# Which Side Chains Suit a Binder for Ribonuclease P Protein?

The target is the protein component of ribonuclease P, from an unclassified member of the Armatimonadota. In bacteria, this protein partners the catalytic RNA that trims precursor transfer RNAs.

Target sequence: MKGPSKRRFDEIYNQGRRFRGDFLTLIVTPGQGLVGIATSKKLGAKPQRNRQKRRIRAMISTQMQPTTQDWVLVVGMKCLRTEYATLRIELTHLIGEANSWVGGSASS

The starting design is a small helical protein of 90 residues.

Starting design: DNPYELIERFLRRLDREFRRGEISPEQFGREALAALRFLLRRRRRNPGSARSPAIERAIRAAVRLLRMLSRLGYSGFFREAEREVRRADQ

A model of the two together, with the target as the first chain:
Amino acid sequence: MKGPSKRRFDEIYNQGRRFRGDFLTLIVTPGQGLVGIATSKKLGAKPQRNRQKRRIRAMISTQMQPTTQDWVLVVGMKCLRTEYATLRIELTHLIGEANSWVGGSASS
Amino acid sequence: DNPYELIERFLRRLDREFRRGEISPEQFGREALAALRFLLRRRRRNPGSARSPAIERAIRAAVRLLRMLSRLGYSGFFREAEREVRRADQ
Repeated sequence: MKGPSKRRFDEIYNQGRRFRGDFLTLIVTPGQGLVGIATSKKLGAKPQRNRQKRRIRAMISTQMQPTTQDWVLVVGMKCLRTEYATLRIELTHLIGEANSWVGGSASS
Repeated sequence: DNPYELIERFLRRLDREFRRGEISPEQFGREALAALRFLLRRRRRNPGSARSPAIERAIRAAVRLLRMLSRLGYSGFFREAEREVRRADQ
């Protein structure tokens, strides 16, 4: 799983299509399989935010990789109290929405 | 891919991993129950439209996995699933 450069991250974040869930927001553009993670400063200090990023990267790293899209996944405040399984199924659903919207550009 | 069909595919993969001994019964139950809760919440939030066949199939798939787990001696997850379904239908 490769992350975007700062410049690419900002492009995705500002210009991408948003798919919103209760805990996560998936921001999507056409791309080459880059995955970035954004946390709100409201989640806490930088070490705490980095801990949440690592948790989310672990969740994604198995089978949730784009091939023709770039993603930024925004981690919401509610993630701090939410079970891993709950976050995983929401992300699965958001990926499904993103794949349907882009006309079936999904990796299957 | 329909997002609910992707969830069905996730559940089938979960079932295969469990049958191969790659995840514990407790992990299997937690994942299937989380999927069911998510699907019931989504269905509840769309009360003005006919229930999608895809979401209903995904709900049935999650319930089927939990029922199977119950028959293997881990009934707590299925009993919780029954409560969740009953509450969602009221």

How does it sit? Its first two helices lie against a mostly helical face of the target. From helix 1, the binder's Tyr4 and Ile7 reach the target's His93, Ile7 and Phe10 touch the target's Ile89, and Leu6 meets the target's Thr92 and Ile95. From helix 2, the binder's Ala34 rests on the target's Ala85, Ala35 on the target's Ile89, and Phe38 on both Ile89 and His93. Charge pairs frame this core: the binder's Glu31 with the target's Arg88, Arg42 with the target's Glu97, and Arg41 and Arg45 with the target's Asp22.

Structures and outcomes here are all computed; nothing has been measured. Every substitution is in the binder, and each round starts from the best design so far.

## 1. p.Ile7Lys

If p.Ile7Lys were the only difference from the best design so far, would predicted binding remain the same?

Result: No, it would decrease, and by a large margin. Ile7 sits on helix 1, where its nonpolar side chain touches the target's Ile89 and His93. With Lys7 the model finds no placement it can trust, so no new contacts can be read. A likely reason is that a charged side chain is a poor partner for the target's greasy Ile89. The starting design remains the best.

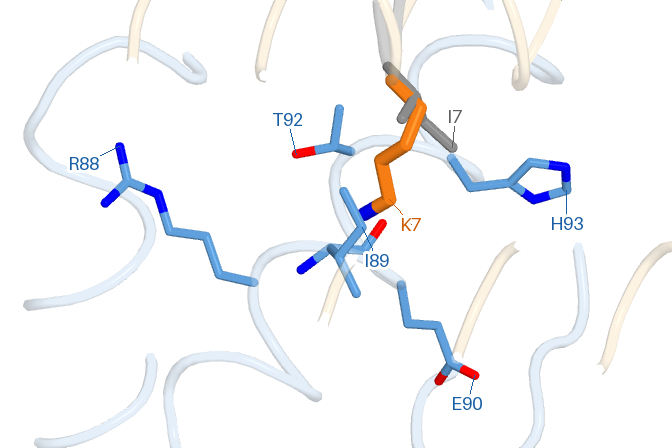
Close-up of p.Ile7Lys laid onto the earlier design's pose, with the old side chain gray, the new one orange, and the target's Arg88, Ile89, Glu90, Thr92 and His93 blue. These views use one predicted model apiece and draw its polar contacts as dashes; the discussion ignores those that don't recur across predictions.

## 2. p.Tyr4Ser

Is predicted binding to the target enhanced by the p.Tyr4Ser variant?

Result: No, it is strongly diminished. Tyr4, near the start of helix 1, lays its aromatic side chain against the target's His93. Ser4 leaves the model without a dependable pose. Serine is small and has no ring, so it probably cannot replace the surface that tyrosine offers to that histidine. The starting design is kept.

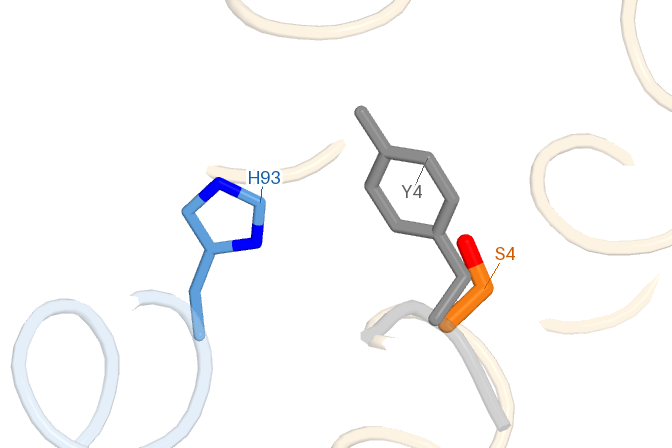
Close-up of p.Tyr4Ser beside the target's His93.

## 3. p.Phe10Glu

Is the p.Phe10Glu variant going to bind the target worse, according to the model?

Result: No, better, and by a large margin. Phe10 lies further along helix 1, against the target's Arg88 and Ile89. Glu10 gives up those contacts and touches the target's Thr92 instead, while the binder's Arg13 now comes near the target's Arg88, a pairing of like charges. The contacts alone do not account for so large a gain; one inference is that a bulky aromatic ring suits this spot poorly. Glu10 is carried forward.

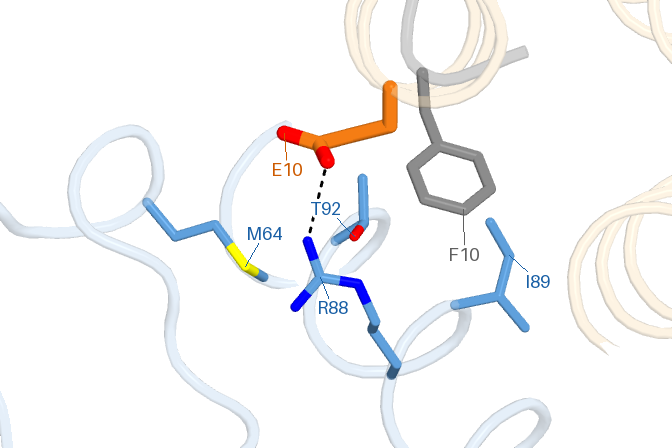
Close-up of p.Phe10Glu with the target's Met64, Arg88, Ile89 and Thr92.

## 4. p.Tyr4Asn

If p.Tyr4Asn were the only difference from the best design so far, would predicted binding remain the same?

Result: No, it would decrease by a large margin. Tyr4 rests on the target's His93, whereas Asn4 has only marginal contact with it. The binder's Arg42 gains a hydrogen bond to that same histidine, but the binder's Ile7 loses its hold on the target's Ile89. Asparagine is polar and lacks a ring, so the aromatic contact is probably what is missed. The design with Glu10 stays the best.

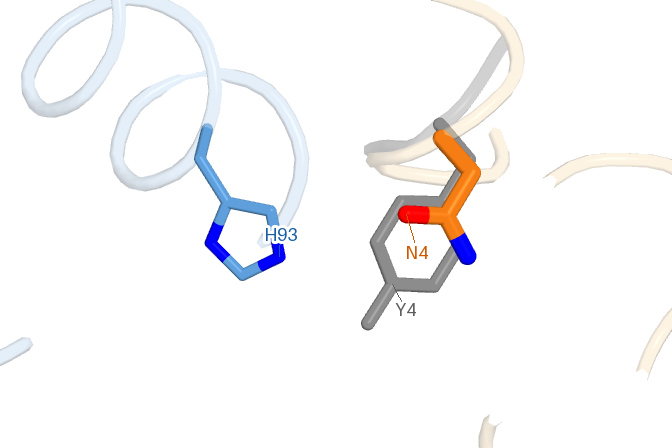
Close-up of p.Tyr4Asn beside the target's His93.

## 5. p.Asp1Ser, p.Arg13Glu and p.Arg42Lys

Is predicted binding to the target enhanced by the variant combining p.Asp1Ser, p.Arg13Glu and p.Arg42Lys?

Result: No, it is plainly diminished. At the binder's first residue little changes, because the hydrogen bond to the target's Ser100 comes from the backbone and survives with Ser1. On helix 1, Arg13 had bonded to the target's Gln63, and Glu13 makes no lasting contact. On helix 2, Arg42 had paired with the target's Glu97; Lys42 touches the target's His93 instead. The two lost contacts may both matter, but the round cannot divide the blame. None of the three is kept.

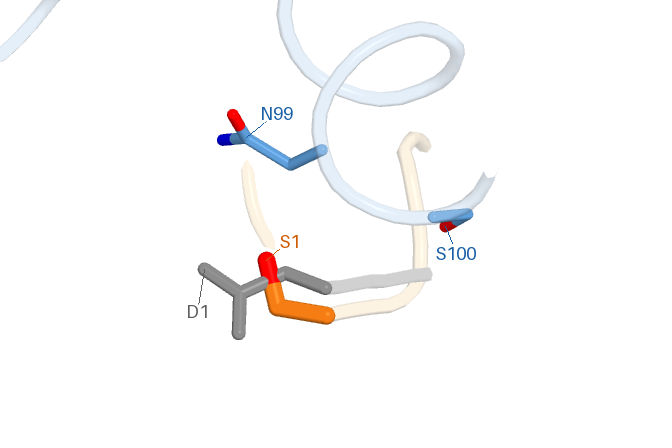
Close-up of p.Asp1Ser with the target's Asn99 and Ser100.

## 6. p.Tyr4Lys

Is the p.Tyr4Lys variant going to bind the target worse, according to the model?

Result: Yes, much worse. Tyr4 again starts out against the target's His93, and with Lys4 the predicted complex cannot be placed reliably. Lysine is long enough to cover some surface, but it is charged and has no aromatic ring, which probably makes it a poor substitute beside this histidine. Tyr4 stays.

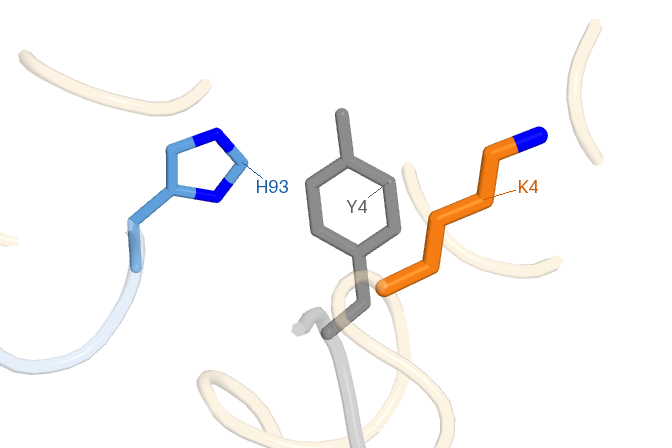
Close-up of p.Tyr4Lys beside the target's His93.

## 7. p.Glu10Gln, p.Arg13Ser and p.Arg30Tyr

If p.Glu10Gln, p.Arg13Ser and p.Arg30Tyr were the only differences from the best design so far, would predicted binding remain the same?

Result: No, it would decrease, clearly though not drastically. Gln10 keeps the touch on the target's Thr92 and adds a hydrogen bond to it. Ser13 loses Arg13's bond to the target's Gln63. Residue 30, on helix 2, only grazes the target's Glu83 and Ala85, whether arginine or tyrosine. The short Ser13 may simply fail to reach the target, but with three substitutions made together, that is not proven. The best design is unchanged.

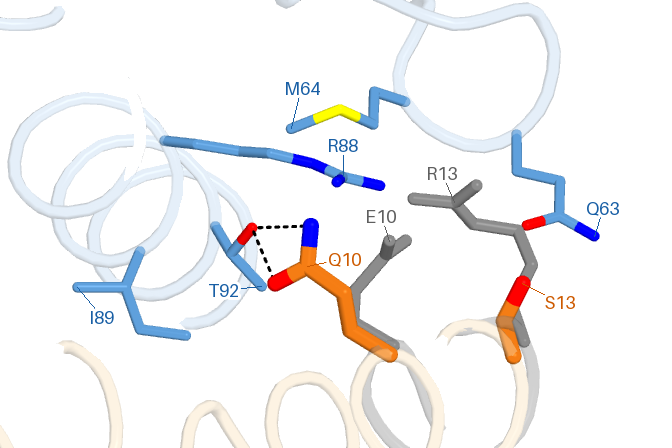
Close-up of p.Glu10Gln and p.Arg13Ser with the target's Gln63, Met64, Arg88, Ile89 and Thr92.

## 8. p.Ala34Gly

Is predicted binding to the target enhanced by the p.Ala34Gly variant?

Result: No, it is strongly diminished. Ala34 sits on helix 2, with its small side chain against the target's Ala85. Removing that one methyl group leaves no pose the model will stand behind. Glycine offers no side chain to touch the target and also tends to loosen helices, so either effect could contribute. Ala34 is retained.

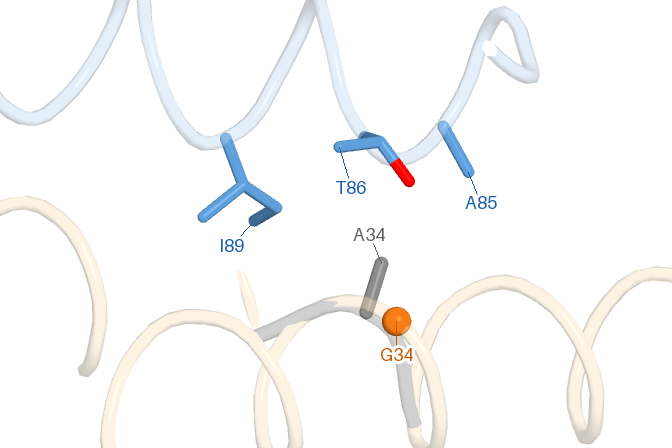
Close-up of p.Ala34Gly with the target's Ala85, Thr86 and Ile89.

## 9. p.Leu6Glu

Is the p.Leu6Glu variant going to bind the target worse, according to the model?

Result: Yes, much worse. Leu6, on helix 1, covers the target's Thr92, Ile95 and Gly96. Glu6 still touches Thr92 and Gly96 but loses Ile95, and the binder's neighboring Ile7 lets go of the target's Ile89. A negative charge is probably unwelcome beside a nonpolar residue such as Ile95. Leu6 stays in the best design so far.

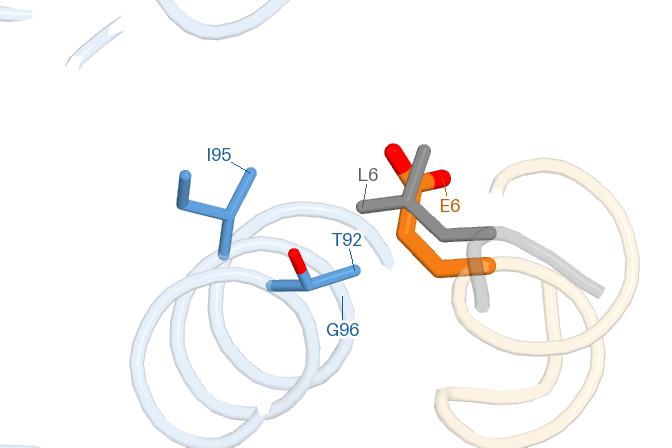
Close-up of p.Leu6Glu with the target's Thr92, Ile95 and Gly96.

## 10. p.Arg13Gln

If p.Arg13Gln were the only difference from the best design so far, would predicted binding remain the same?

Result: No, it would decrease by a large margin. Arg13 bonds to and rests on the target's Gln63, even though it lies near the like-charged Arg88 of the target. Gln13 removes that repulsion but also every steady contact. Glutamine is shorter than arginine, so the lost reach probably costs more than the relief of charge returns. Here the substitution stands alone, so the predicted loss belongs to position 13. Arg13 is kept.

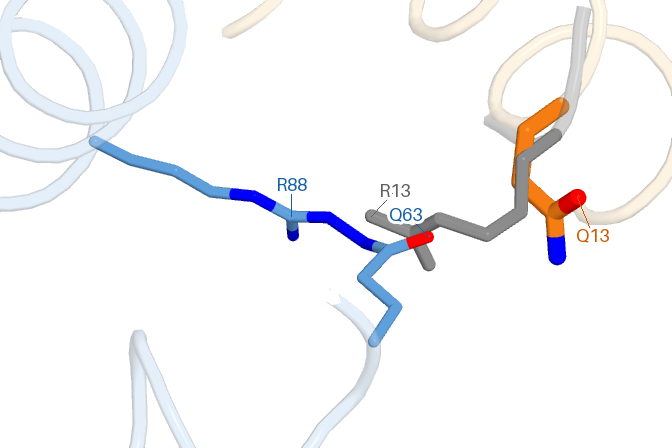
Close-up of p.Arg13Gln with the target's Gln63 and Arg88.

## 11. p.Phe38Leu

Is predicted binding to the target enhanced by the p.Phe38Leu variant?

Result: No, it is strongly diminished. Phe38, in the middle of helix 2, lies against the target's Ile89, Glu90 and His93. Leu38 is also nonpolar, yet the model no longer offers a pose worth trusting. Since greasiness is preserved and the ring is not, the inference is that this position benefits from a flat, aromatic side chain. Phe38 stays.

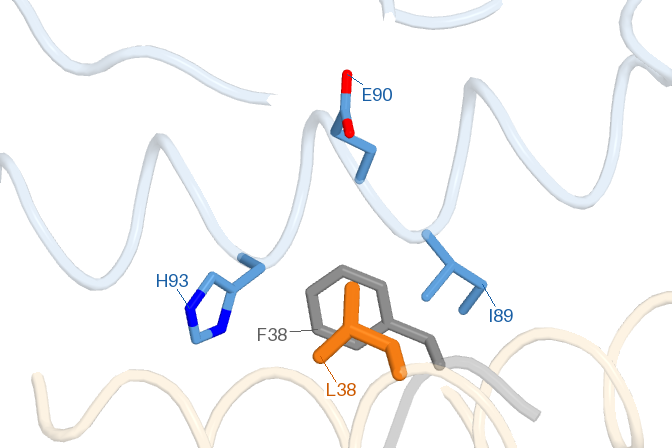
Close-up of p.Phe38Leu with the target's Ile89, Glu90 and His93.

## 12. p.Asp1Glu

Is the p.Asp1Glu variant going to bind the target worse, according to the model?

Result: No, about equally well. The binder's first residue holds the target's Ser100 through its backbone, and Glu1 does the same. Aspartate and glutamate also carry the same charge, so little of substance changes. With no predicted gain, the best design so far keeps Asp1.

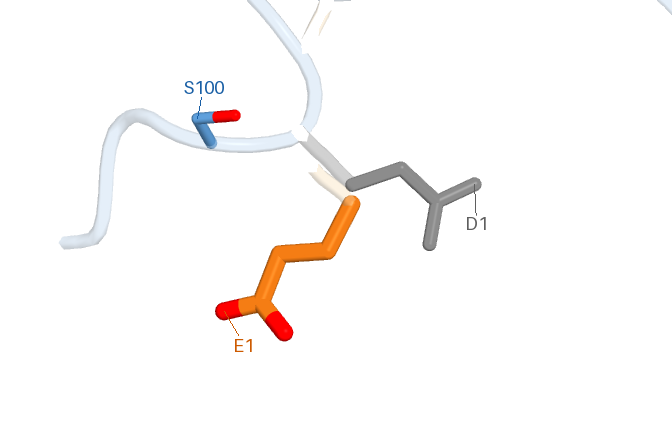
Close-up of p.Asp1Glu beside the target's Ser100.

## 13. p.Phe38His

If p.Phe38His were the only difference from the best design so far, would predicted binding remain the same?

Result: No, it would increase, by a plain margin. His38 still rests on the target's Ile89 and His93, and adds a hydrogen bond to His93, though it leaves Glu90. The binder's Arg42 also gains a bond to His93, while Arg13 loses its bond to the target's Gln63. Histidine probably suits this place because it keeps an aromatic ring and adds polarity. His38 joins Glu10 in the best design so far.

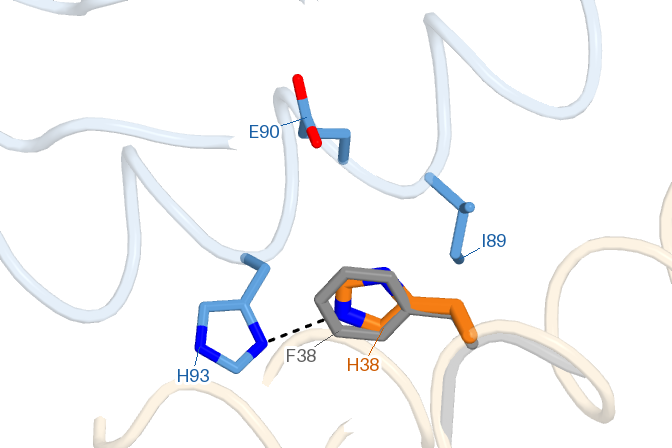
Close-up of p.Phe38His with the target's Ile89, Glu90 and His93.

## 14. p.Ala35Asp

Is predicted binding to the target enhanced by the p.Ala35Asp variant?

Result: No, it is strongly diminished. Ala35, on helix 2, nestles against the target's Ile89. Once it becomes Asp35, the model cannot settle on a convincing arrangement. A charged group facing a nonpolar isoleucine is the likely problem. Ala35 remains.

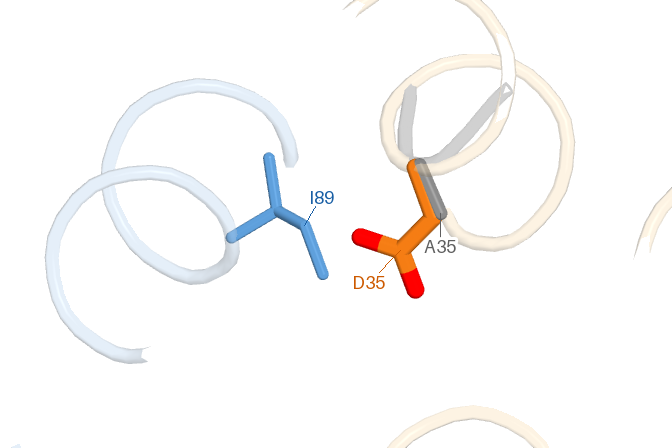
Close-up of p.Ala35Asp laid onto the earlier design's pose, with the target's Ile89.

## 15. p.Ala35Lys

Is the p.Ala35Lys variant going to bind the target worse, according to the model?

Result: Yes, much worse. The same contact between Ala35 and the target's Ile89 is at stake, and Lys35 likewise yields no reliable pose. The charge is now positive rather than negative, yet the setback is again large. That suggests the sign of the charge is not the issue; a small, nonpolar residue seems to fit better. Ala35 is kept.

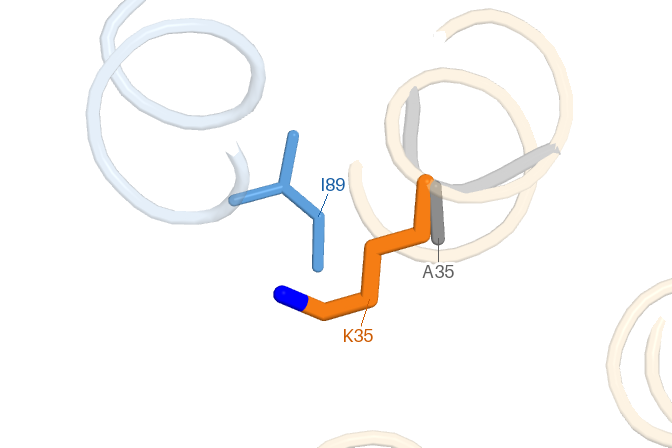
Close-up of p.Ala35Lys laid onto the earlier design's pose, with the target's Ile89.

## 16. p.Tyr4Phe, p.Ala35Gln and p.Arg42Lys

If p.Tyr4Phe, p.Ala35Gln and p.Arg42Lys were the only differences from the best design so far, would predicted binding remain the same?

Result: No, it would decrease by a large margin. Before the change, Tyr4 rests on the target's His93, Ala35 on the target's Ile89, and Arg42 bonds to His93 while pairing with the target's Glu97. Afterward, none of these regions can be placed with confidence. Gln35 is larger and more polar than alanine, a plausible source of trouble, but the round does not isolate it, nor does it show whether Phe4 would be acceptable alone. All three are dropped.

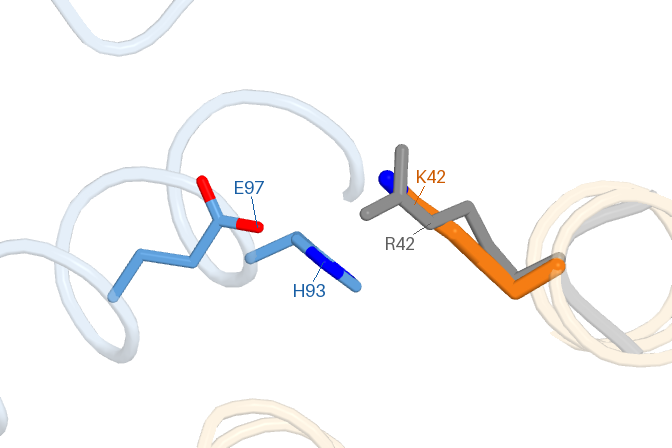
Close-up of p.Arg42Lys laid onto the earlier design's pose, with the target's His93 and Glu97.

## 17. p.Leu6Ala, p.Glu10Leu and p.Arg51Glu

Is predicted binding to the target enhanced by the variant combining p.Leu6Ala, p.Glu10Leu and p.Arg51Glu?

Result: No, it is essentially unaltered. Ala6 keeps only a faint touch on the target's Thr92 and Gly96. Leu10 trades Glu10's charge pair with the target's Arg88 for contact with Arg88 and Thr92. Residue 51, on helix 3, has no lasting contact either way. Elsewhere, the binder's Ile7 leaves the target's Ile89, and Arg42 loses both its bond to His93 and its pairing with Glu97. Gains and losses may offset one another, but the contacts do not settle it. The best design so far is unchanged.

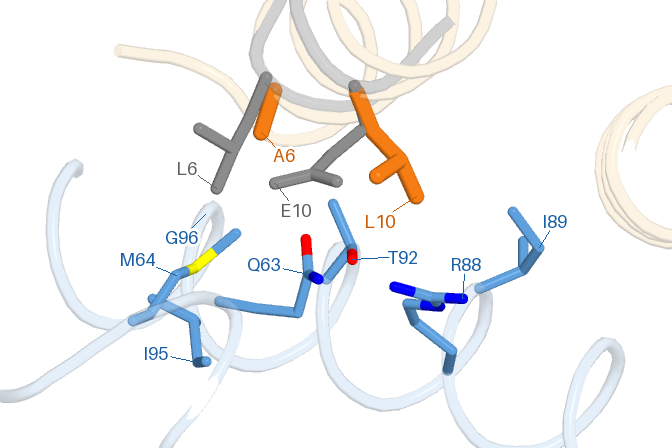
Close-up of p.Glu10Leu and p.Leu6Ala with the target's Gln63, Met64, Arg88, Ile89, Thr92, Ile95 and Gly96.

## 18. p.Glu10Leu, p.Glu31His and p.Arg42His

Is the variant combining p.Glu10Leu, p.Glu31His and p.Arg42His going to bind the target worse, according to the model?

Result: No, better, by a plain margin. Leu10 rests on the target's Arg88 in place of Glu10's charge pair. His31, on helix 2, touches the target's Tyr84 and Ala85 and bonds to Arg88. His42 stays against the target's His93 but gives up the pairing with Glu97. The binder's Ile7 gains Thr92 and Arg13 bonds to the backbone of Thr62, while Asp1 loses Ser100. His31's new contacts may help, though no single substitution can claim the gain. All three are carried forward with His38.

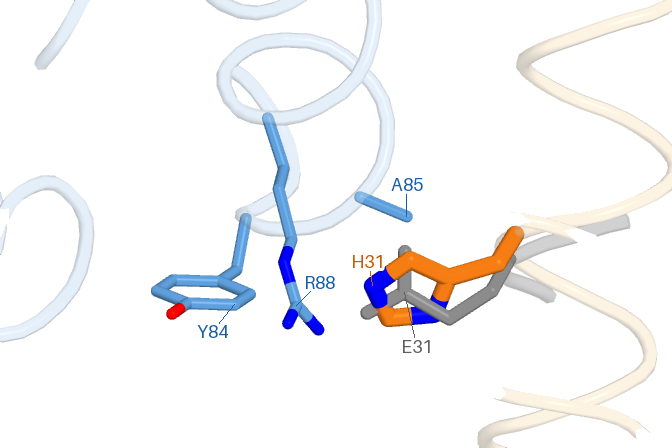
Close-up of p.Glu31His with the target's Tyr84, Ala85 and Arg88.

## 19. p.Asn2His

If p.Asn2His were the only difference from the best design so far, would predicted binding remain the same?

Result: Yes, it would remain about the same. Asn2 lies in the loop before helix 1 and merely skims the target's Gly96 and Ser100; His2 does likewise. A side chain with so little contact probably has little influence. Asn2 is retained.

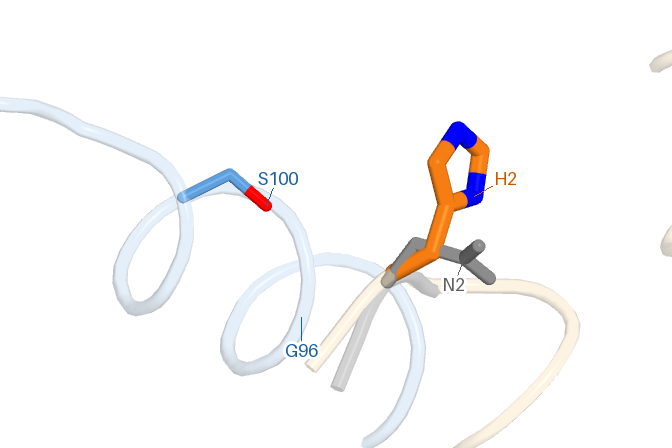
Close-up of p.Asn2His with the target's Gly96 and Ser100.

## Which design comes out best?

The overall best is the design from round 18. It differs from the start by p.Phe10Leu, p.Glu31His, p.Phe38His and p.Arg42His, and is predicted to bind far better, with a confidently modelled interface.

Final design: DNPYELIERLLRRLDREFRRGEISPEQFGRHALAALRHLLRHRRRNPGSARSPAIERAIRAAVRLLRMLSRLGYSGFFREAEREVRRADQ

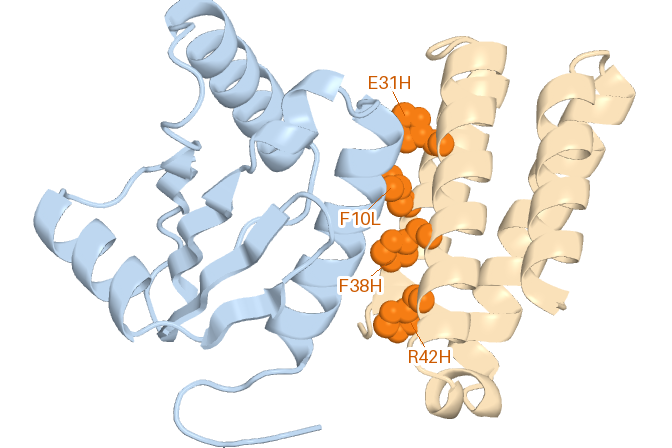
The whole final complex, with the target pale blue, the binder pale orange, and the side chains that differ from the start shown as orange spheres.

## What does this target want from a binder?

The predictions favor a compact core facing the target's Ile89 and His93. Position 4 calls for an aromatic side chain: serine, asparagine and lysine all fare far worse, while phenylalanine was tried only alongside other changes. Position 7 favors a nonpolar residue over lysine. Position 6 should avoid a negative charge; alanine appears only in a combination that comes out even. Positions 34 and 35 favor alanine, with glycine costly at the first and either charge costly at the second.

Position 38 favors an aromatic ring, and histidine, which can also bond to the target's His93, is preferred to phenylalanine. Position 13 favors arginine: glutamine alone is predicted to be much worse, and serine and glutamate both appear in weaker combinations. At position 10, phenylalanine is best avoided. Glutamate is a clear improvement, and leucine works in the final combination.

Histidines at positions 31 and 42 belong to that same successful combination, so their separate worth is unknown. Lysine at 42 appears only in combinations that do worse. The binder's Arg41 and Arg45 pair with the target's Asp22 throughout the final interface, but neither was varied, so keeping them is merely prudent. Positions 1 and 2 tolerate the single changes tried, and the edge of the interface seems a less rewarding place to look for gains than its core.